The target is the DNA-directed RNA polymerase subunit omega from Planctomycetota.

Target sequence: MIEHKMKIEDAIRKAGGRFKLTTLIQKRLQELNKGAPSLVEMPGRAMIDVVLEEILQDKIQLVTDEELKNSLLQG

Starting nanobody, numbered sequentially along its chain: QVQLQESGGGLVQPGGSLRLSCAASGTRGIIYPKGWYRQAPGKERELVASINVGGSTKYAESVEGRFTISRDNVKNTLYLQMNSLKPEDTAMYYCRDYSWSSWGQGTQVTVSS

Predicted complex (target, then binder):
Amino acid sequence: MIEHKMKIEDAIRKAGGRFKLTTLIQKRLQELNKGAPSLVEMPGRAMIDVVLEEILQDKIQLVTDEELKNSLLQG
Amino acid sequence: QVQLQESGGGLVQPGGSLRLSCAASGTRGIIYPKGWYRQAPGKERELVASINVGGSTKYAESVEGRFTISRDNVKNTLYLQMNSLKPEDTAMYYCRDYSWSSWGQGTQVTVSS
């Protein structure tokens, strides 16, 4: 239980905030539902647990708002 | 789906350098792990270098210290800087986005005097 809370807090940090974590999860779940392969080995686990582990293992991330703003200013 | 286009290959002398690029189209705002592979005639395709979303890199032993993988997450572009090239590096080079892309056409690197 404490491990789960720490994992979620780490995922929030890696995604850049709770709202961005939710956005990343939603986008990734849509891809998995369409047949994208899982990037982690977690047989029998719910898709949301798979996505959280993908984030924790640095398998996926959103492009940050700062990266996007910098690209638009240069572009 | 994501489509990949490799470029930057060519003919170069031993000891020379090349920089390969891989442009991905159809991005969805998610960054995935990426890598470079190569295939010489009559050999199996092999992993050359990879980079995870956090920026950690791995290299095949045969290229470590000579090749450098890098990326631009906004442009969704992957690079391979190849220094101190040897004839053994002659191969077709392919990039891969580990999500669900197919192989691209590749870019030929030929190291010969």
């Amino acid at each position: 239980m404490i491990e789960h809370k720490m994992k979620i807090e780490d995922a929030i940090r890696k995604a850049g905030g709770r709202f961005k974590l939710t956005t990343l999860i939603q986008k990734r779940l849509q891809e998995l539902n369409k047949g994208a392969p899982s990037l982690v080995e977690m047989p029998g686990r719910a898709m949301i647990d798979v996505v959280l582990e993908e984030i924790l293992q640095d398998k996926i991330q959103l492009v940050t708002d700062e990266e996007l703003k910098n690209s638009l200013l240069q572009g | 789906q994501v489509q990949l286009q490799e470029s930057g290959g060519g003919l170069v002398q031993p000891g020379g350098s090349l920089r390969l690029s891989c442009a991905a189209s159809g991005t969805r705002g998610i960054i995935y792990p990426k890598g470079w592979y190569r295939q010489a005639p009559g050999k199996e395709r092999e992993l050359v270098a990879s980079i995870n979303v956090g920026g950690s890199t791995k290299y095949a032993e045969s290229v470590e210290g000579r090749f450098t993988i890098s990326r631009d997450n906004v442009k969704n572009t992957l690079y391979l800087q190849m220094n101190s090239l040897k004839p053994e590096d002659t191969a077709m080079y392919y990039c891969r986005d580990y999500s669900w892309s197919s192989w691209g056409q590749g870019t030929q690197v030929t190291v010969s005097s």

All structures and outcomes below are computed predictions, plausible but untested by experiment.

## Variant 1: I31L/Y32D

I31L/Y32D, in CDR1, is predicted to be deleterious relative to the starting design, which remains the template (the best design so far). In the template, I31 forms a backbone hydrogen bond with target Q61 and packs along target Q61, L62 and V63. Binder Y32 hydrogen-bonds to target E31 and rests on target L39 and I60. The variant cannot be placed reliably on the target. Aspartate may be repelled by target E31, but the two edits cannot be separated.

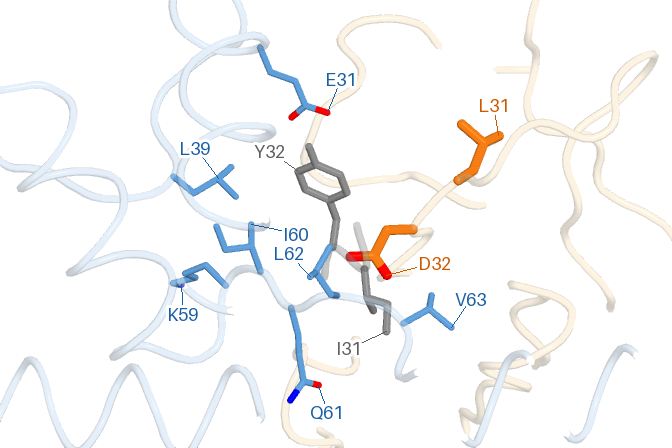
I31L/Y32D overlaid on the template pose, with old side chains in gray, new ones in orange and target residues, including E31, I60 and Q61, in blue. Only one of the repeated predictions is pictured each time, with dashes for its possible hydrogen bonds; only those that persist from model to model count as bonds in the text.

## Variant 2: I30P

Predicted affinity falls with I30P. This CDR1 isoleucine nestles against target L24, K27, R28 and I60, and no dependable pose emerges without it. Proline offers less nonpolar reach and restricts the backbone, either of which could spoil the fit.

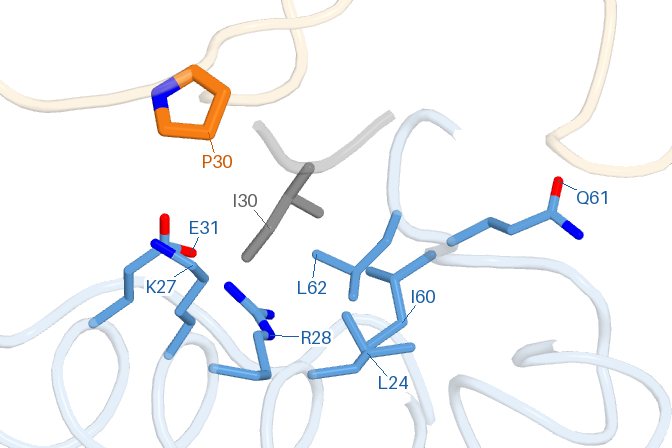
I30P overlaid on the template pose, beside target L24, K27, R28 and I60.

## Variant 3: V53Y

V53Y, in CDR2, is expected to hurt. The valine lies along the target loop from D58 to Q61, with a backbone hydrogen bond to D58. The variant's placement is uncertain, but a tyrosine ring may be too large to let the backbones approach so closely.

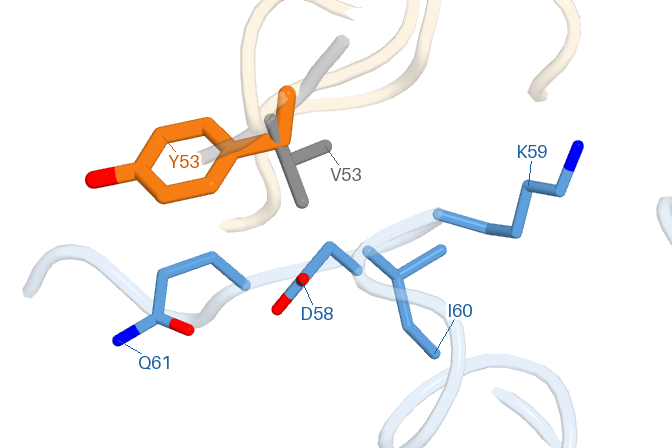
V53Y beside target D58, K59, I60 and Q61.

## Variant 4: R28H

The CDR1 edit R28H is predicted to be neutral, and the template is unchanged. The binder's arginine only grazes target K27, whereas histidine makes a hydrogen bond to K27 involving the backbone and packs against target E31. These added contacts bring no evident advantage.

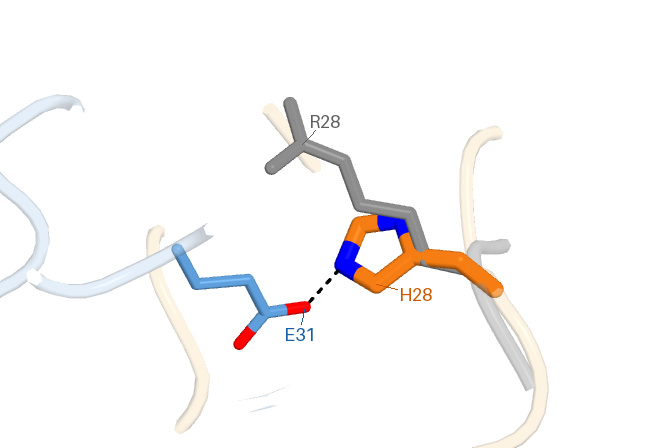
Binder R28H beside target E31.

## Variant 5: R28I

R28I also leaves predicted affinity about level and is not kept. Isoleucine, like arginine, makes only glancing contact with target K27. Charged, aromatic and aliphatic side chains fare alike, suggesting that this binder position contributes little.

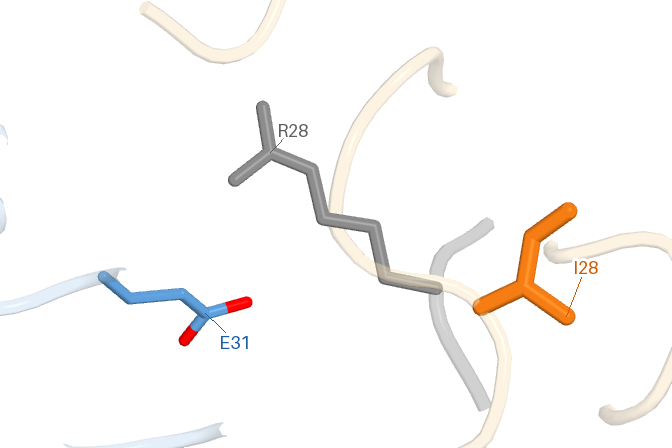
Binder R28I beside target E31.

## Variant 6: Y32W

Y32W is predicted to be deleterious. The variant yields no reliable pose to compare with the tyrosine's contacts at target E31, L39 and I60. Tryptophan is bulkier and holds its hydrogen-bond donor elsewhere, so aromatic character alone is probably insufficient.

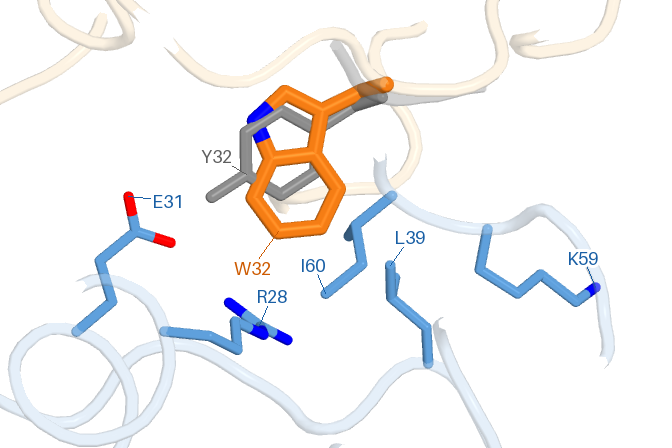
Y32W near target E31, L39 and I60.

## Variant 7: T57A

Predicted affinity rises with T57A, and this variant becomes the template. Neither threonine nor alanine at this CDR2 position keeps contact with the target, but binder N52 now packs against target D58. The benefit may be indirect, through a small adjustment of CDR2.

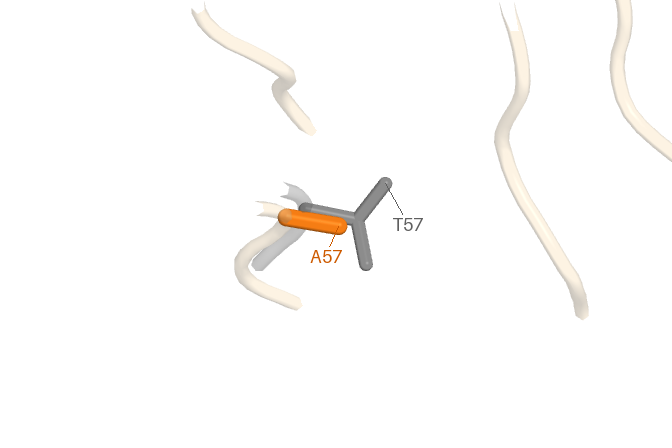
T57A, with no target residue near enough to draw.

## Variant 8: Y32L

Y32L is expected to hurt severely. The binder no longer has a well-defined placement. Leucine is nonpolar enough to suit target L39 and I60, but it lacks the tyrosine's flat ring and the hydroxyl that can bond to target E31. Both losses may matter.

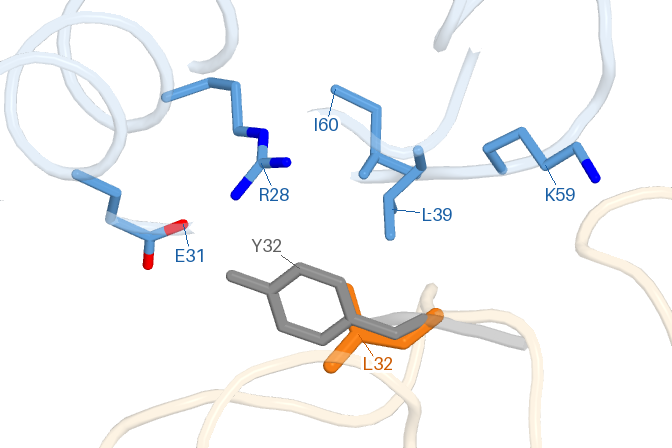
Y32L overlaid on the template pose, near target E31, L39 and I60.

## Variant 9: S101N

S101N, in CDR3, is predicted to be beneficial and joins T57A in the template. Serine has no persistent target contact, while asparagine brushes target P37. Binder Y32 meanwhile loses its packing on target L39. These changes do not readily explain the gain.

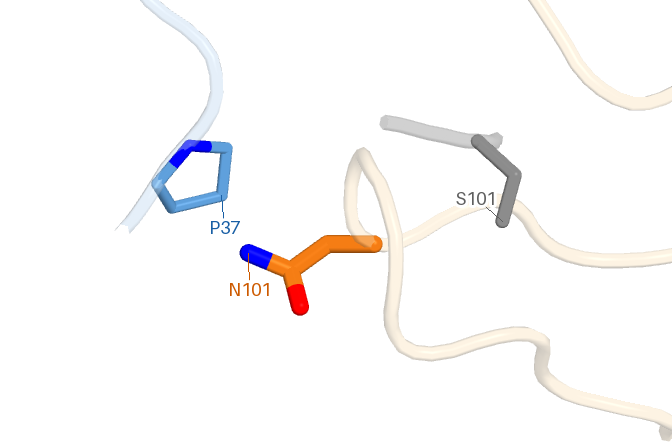
S101N near target P37, with the previous binder overlaid on the new pose.

## Variant 10: Y32F/V53E

Predicted affinity falls sharply with Y32F/V53E. No trustworthy pose results, so the explanation rests on the old contacts. Phenylalanine lacks the hydroxyl for the bond to target E31, and glutamate brings a negative charge to where valine packed against target D58. Either edit, or both, could be responsible.

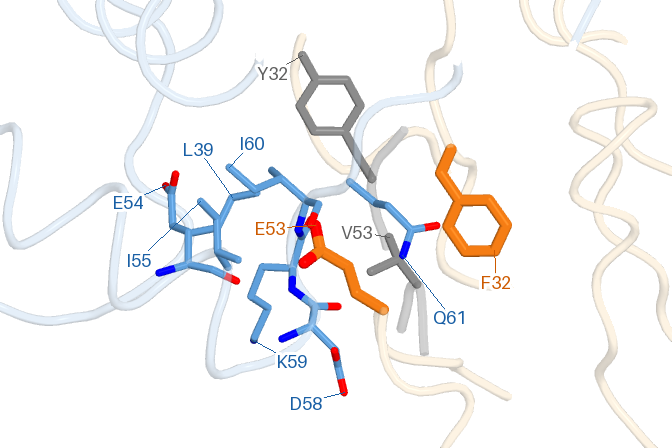
Y32F/V53E overlaid on the template pose, near target L39, D58, K59 and I60.

## Variant 11: N52T/W100Y

N52T/W100Y is predicted to be strongly deleterious. In CDR2, threonine scarcely reaches target D58, against which asparagine packed. In CDR3, tyrosine keeps the tryptophan's contacts with target A36 and P37 but loses target G35. Binder Y32 regains target L39. Reduced packing at either edited site could account for the decline.

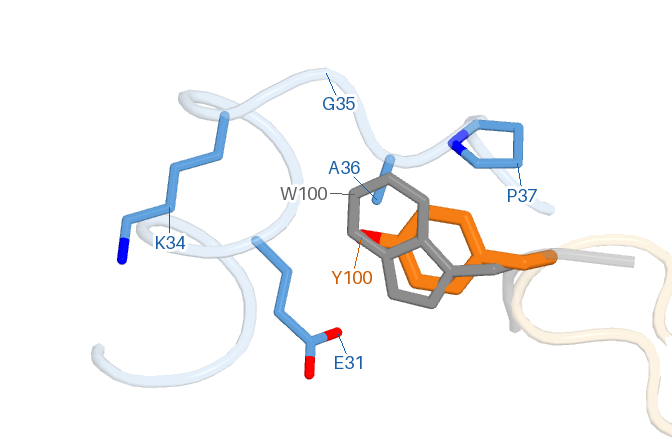
W100Y beside target G35, A36 and P37.

## Variant 12: K58E/S99G

K58E/S99G is expected to help, and both edits enter the template. Binder position 58, in CDR2, has no stable target contact before or after. In CDR3, the light contacts of position 99 shift from target A36 and P37 to P37 and L39.

Elsewhere, binder framework residue N73 gains a hydrogen bond to target Q61, and binder W100 exchanges packing on target G35 for target E31. Glycine's flexibility may let CDR3 settle differently, although neither edit can be credited alone.

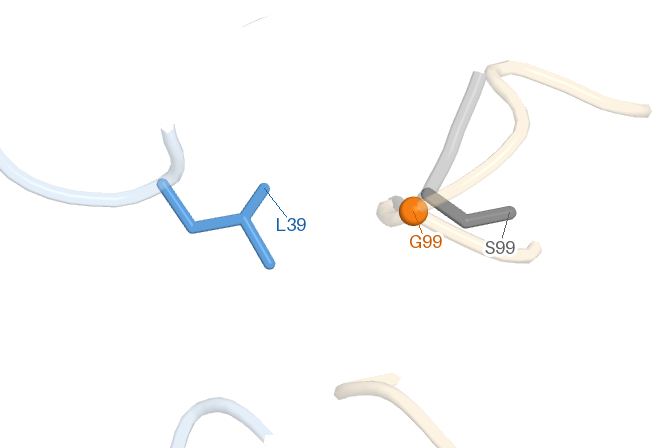
S99G near target L39.

## Variant 13: P33R

With the CDR1 edit P33R, predicted affinity drops steeply. Arginine retains the proline's packing on target K59 and adds a backbone hydrogen bond to it. Binder V74 gains contact with target S71, while binder N73 loses its bond to target Q61. Proline may hold the loop in a useful shape, and a positive charge beside target K59 could be a further cost.

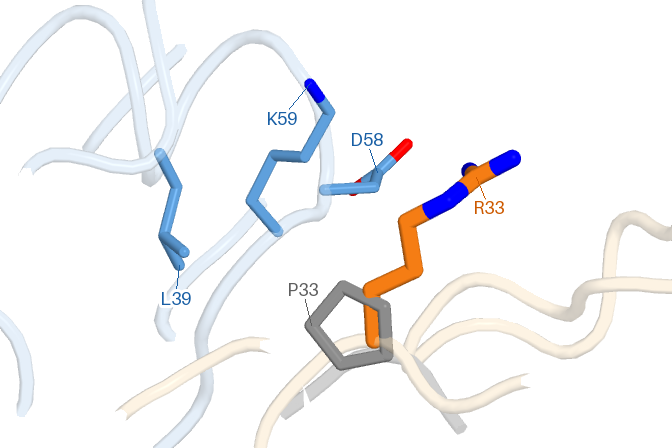
P33R near target L39, D58 and K59.

## Variant 14: G29F/P33A

G29F/P33A, both in CDR1, is expected to hurt greatly. Phenylalanine keeps the glycine's backbone hydrogen bond to target V63 and adds packing on target K27. Alanine still packs on target K59 and gains a backbone bond to it, and binder V74 meets target S71. The added contacts do not explain the loss. Glycine and proline both have unusual backbone preferences, so replacing either may strain or loosen the loop.

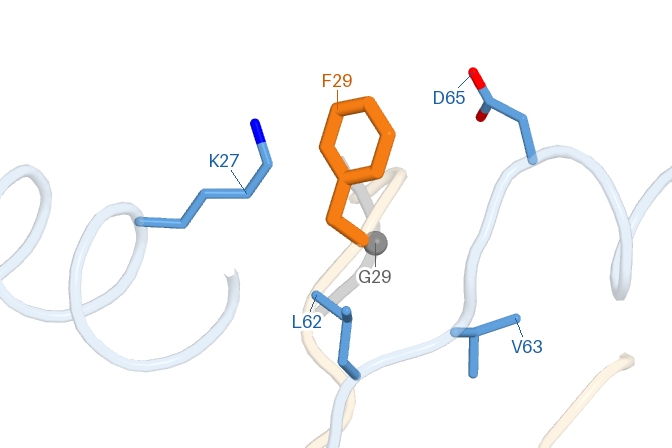
G29F near target K27, L62 and V63.

## Variant 15: G29L

G29L is predicted to be deleterious. The backbone bond to target V63 survives, but leucine adds no packing, and binder N73 loses its bond to target Q61. A bulky side chain here may disturb the surrounding fit while offering nothing in return.

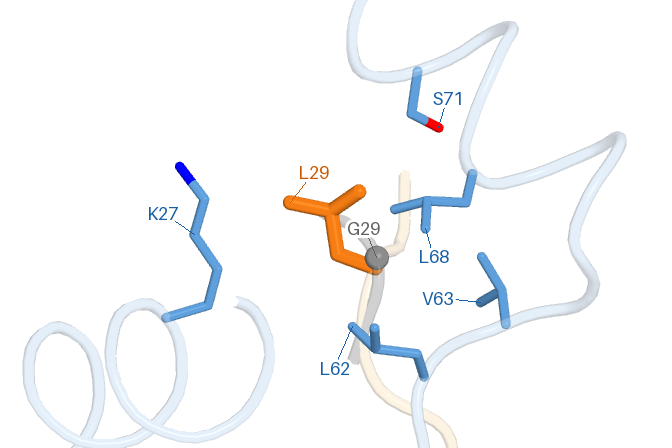
G29L near target K27, V63 and L68.

## Variant 16: I30D

Predicted affinity falls markedly with I30D. The variant cannot be positioned with confidence. Isoleucine fits against target L24, K27, R28 and I60, and burying aspartate there is probably costly despite the nearby positive charges. The target's lysine and arginine may serve mainly as nonpolar walls, through their long carbon chains.

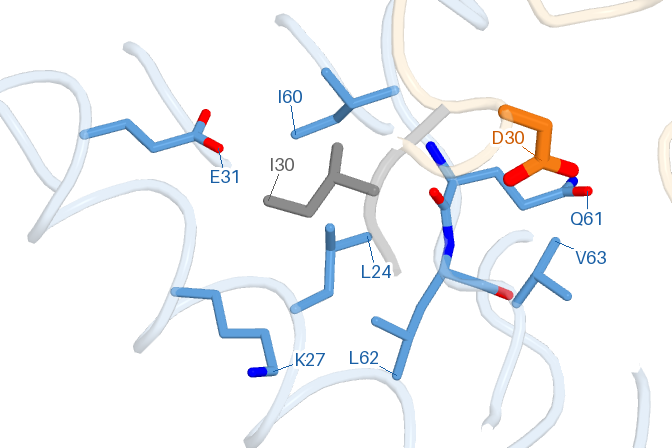
I30D overlaid on the template pose, near target L24, K27, E31 and I60.

## Variant 17: I31L/N52G

I31L/N52G is predicted to be highly deleterious. Leucine keeps the isoleucine's contacts with target Q61 and V63 and adds target L62, while glycine gives up the asparagine's packing on target D58.

The backbone bonds from binder G29 to target V63 and from binder V53 to target D58 both disappear. Binder N73 switches its hydrogen bond from target Q61 to E67, and binder V74 reaches target S71. This suggests a shift along the target loop, though which edit drives it is unresolved.

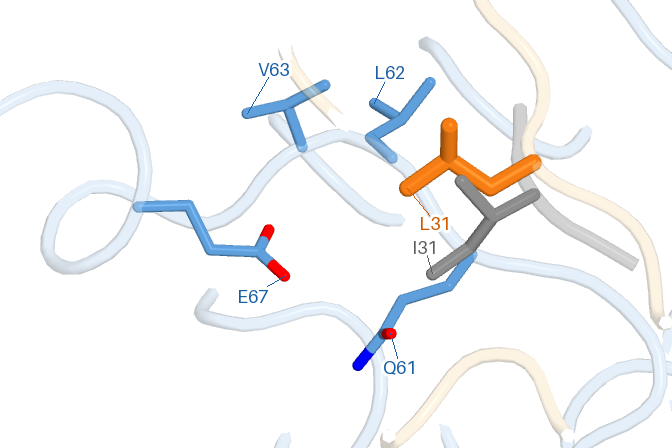
I31L beside target Q61, L62 and V63.

## Variant 18: I30S

I30S is expected to hurt badly. The pose is again uncertain, and a small, polar serine is unlikely to replace the isoleucine's packing on target L24, K27, R28 and I60. Together with the proline and aspartate results, this points to a need for a sizeable hydrophobic side chain.

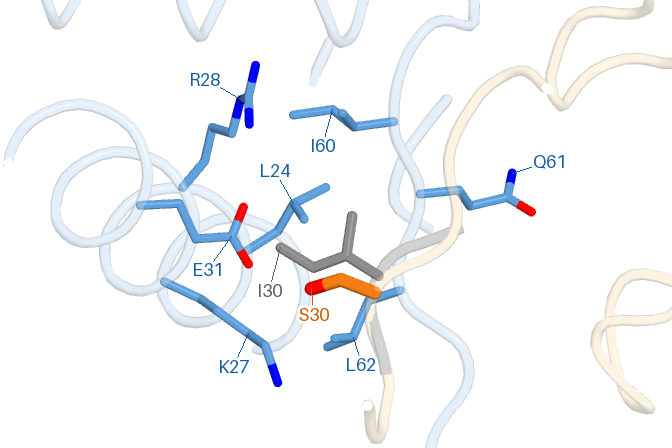
I30S overlaid on the template pose, beside target L24, K27, R28 and I60.

## Final design

The best design is variant 12, which carries T57A/K58E/S99G/S101N. Its interface is modelled with confidence, and it is predicted to be far better than the starting design.

Final sequence: QVQLQESGGGLVQPGGSLRLSCAASGTRGIIYPKGWYRQAPGKERELVASINVGGSAEYAESVEGRFTISRDNVKNTLYLQMNSLKPEDTAMYYCRDYGWNSWGQGTQVTVSS

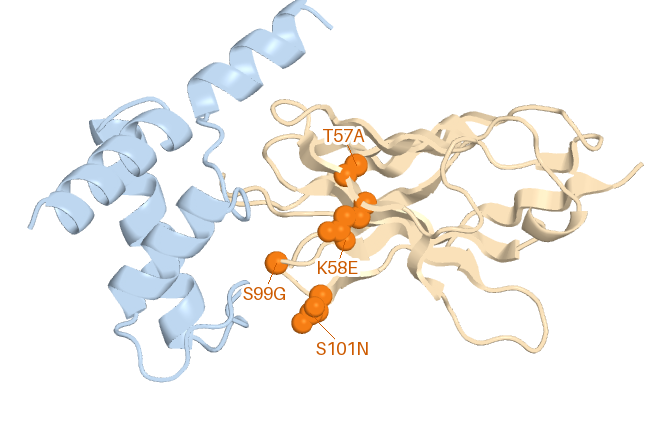
The final complex, with the target in pale blue, the binder in pale orange and side chains that differ from the start as orange spheres.

## What the target wants from a binder

The predictions favor a binder that follows the target loop from D58 to V63, with backbone hydrogen bonds from binder G29, I31 and V53 to target V63, Q61 and D58, respectively. They favor a hydrophobic isoleucine at binder position 30, against target L24 and I60, and a tyrosine at 32 that both packs and bonds to target E31. Glycine at 29, proline at 33 and a compact valine at 53 appear to preserve the binder's fit.

Binder N52, N73 and W100 add contacts with target D58, Q61 and E31, respectively. Keeping binder I31, N52 and W100 is prudent, although they are edited only in pairs. The beneficial variants all alter positions with little or no direct contact, so the periphery looks the most promising place to edit.

The predictions disfavor polar residues or proline at binder position 30, bulk at 29 or 53, and replacement of Y32 or P33, even where an edit adds contacts.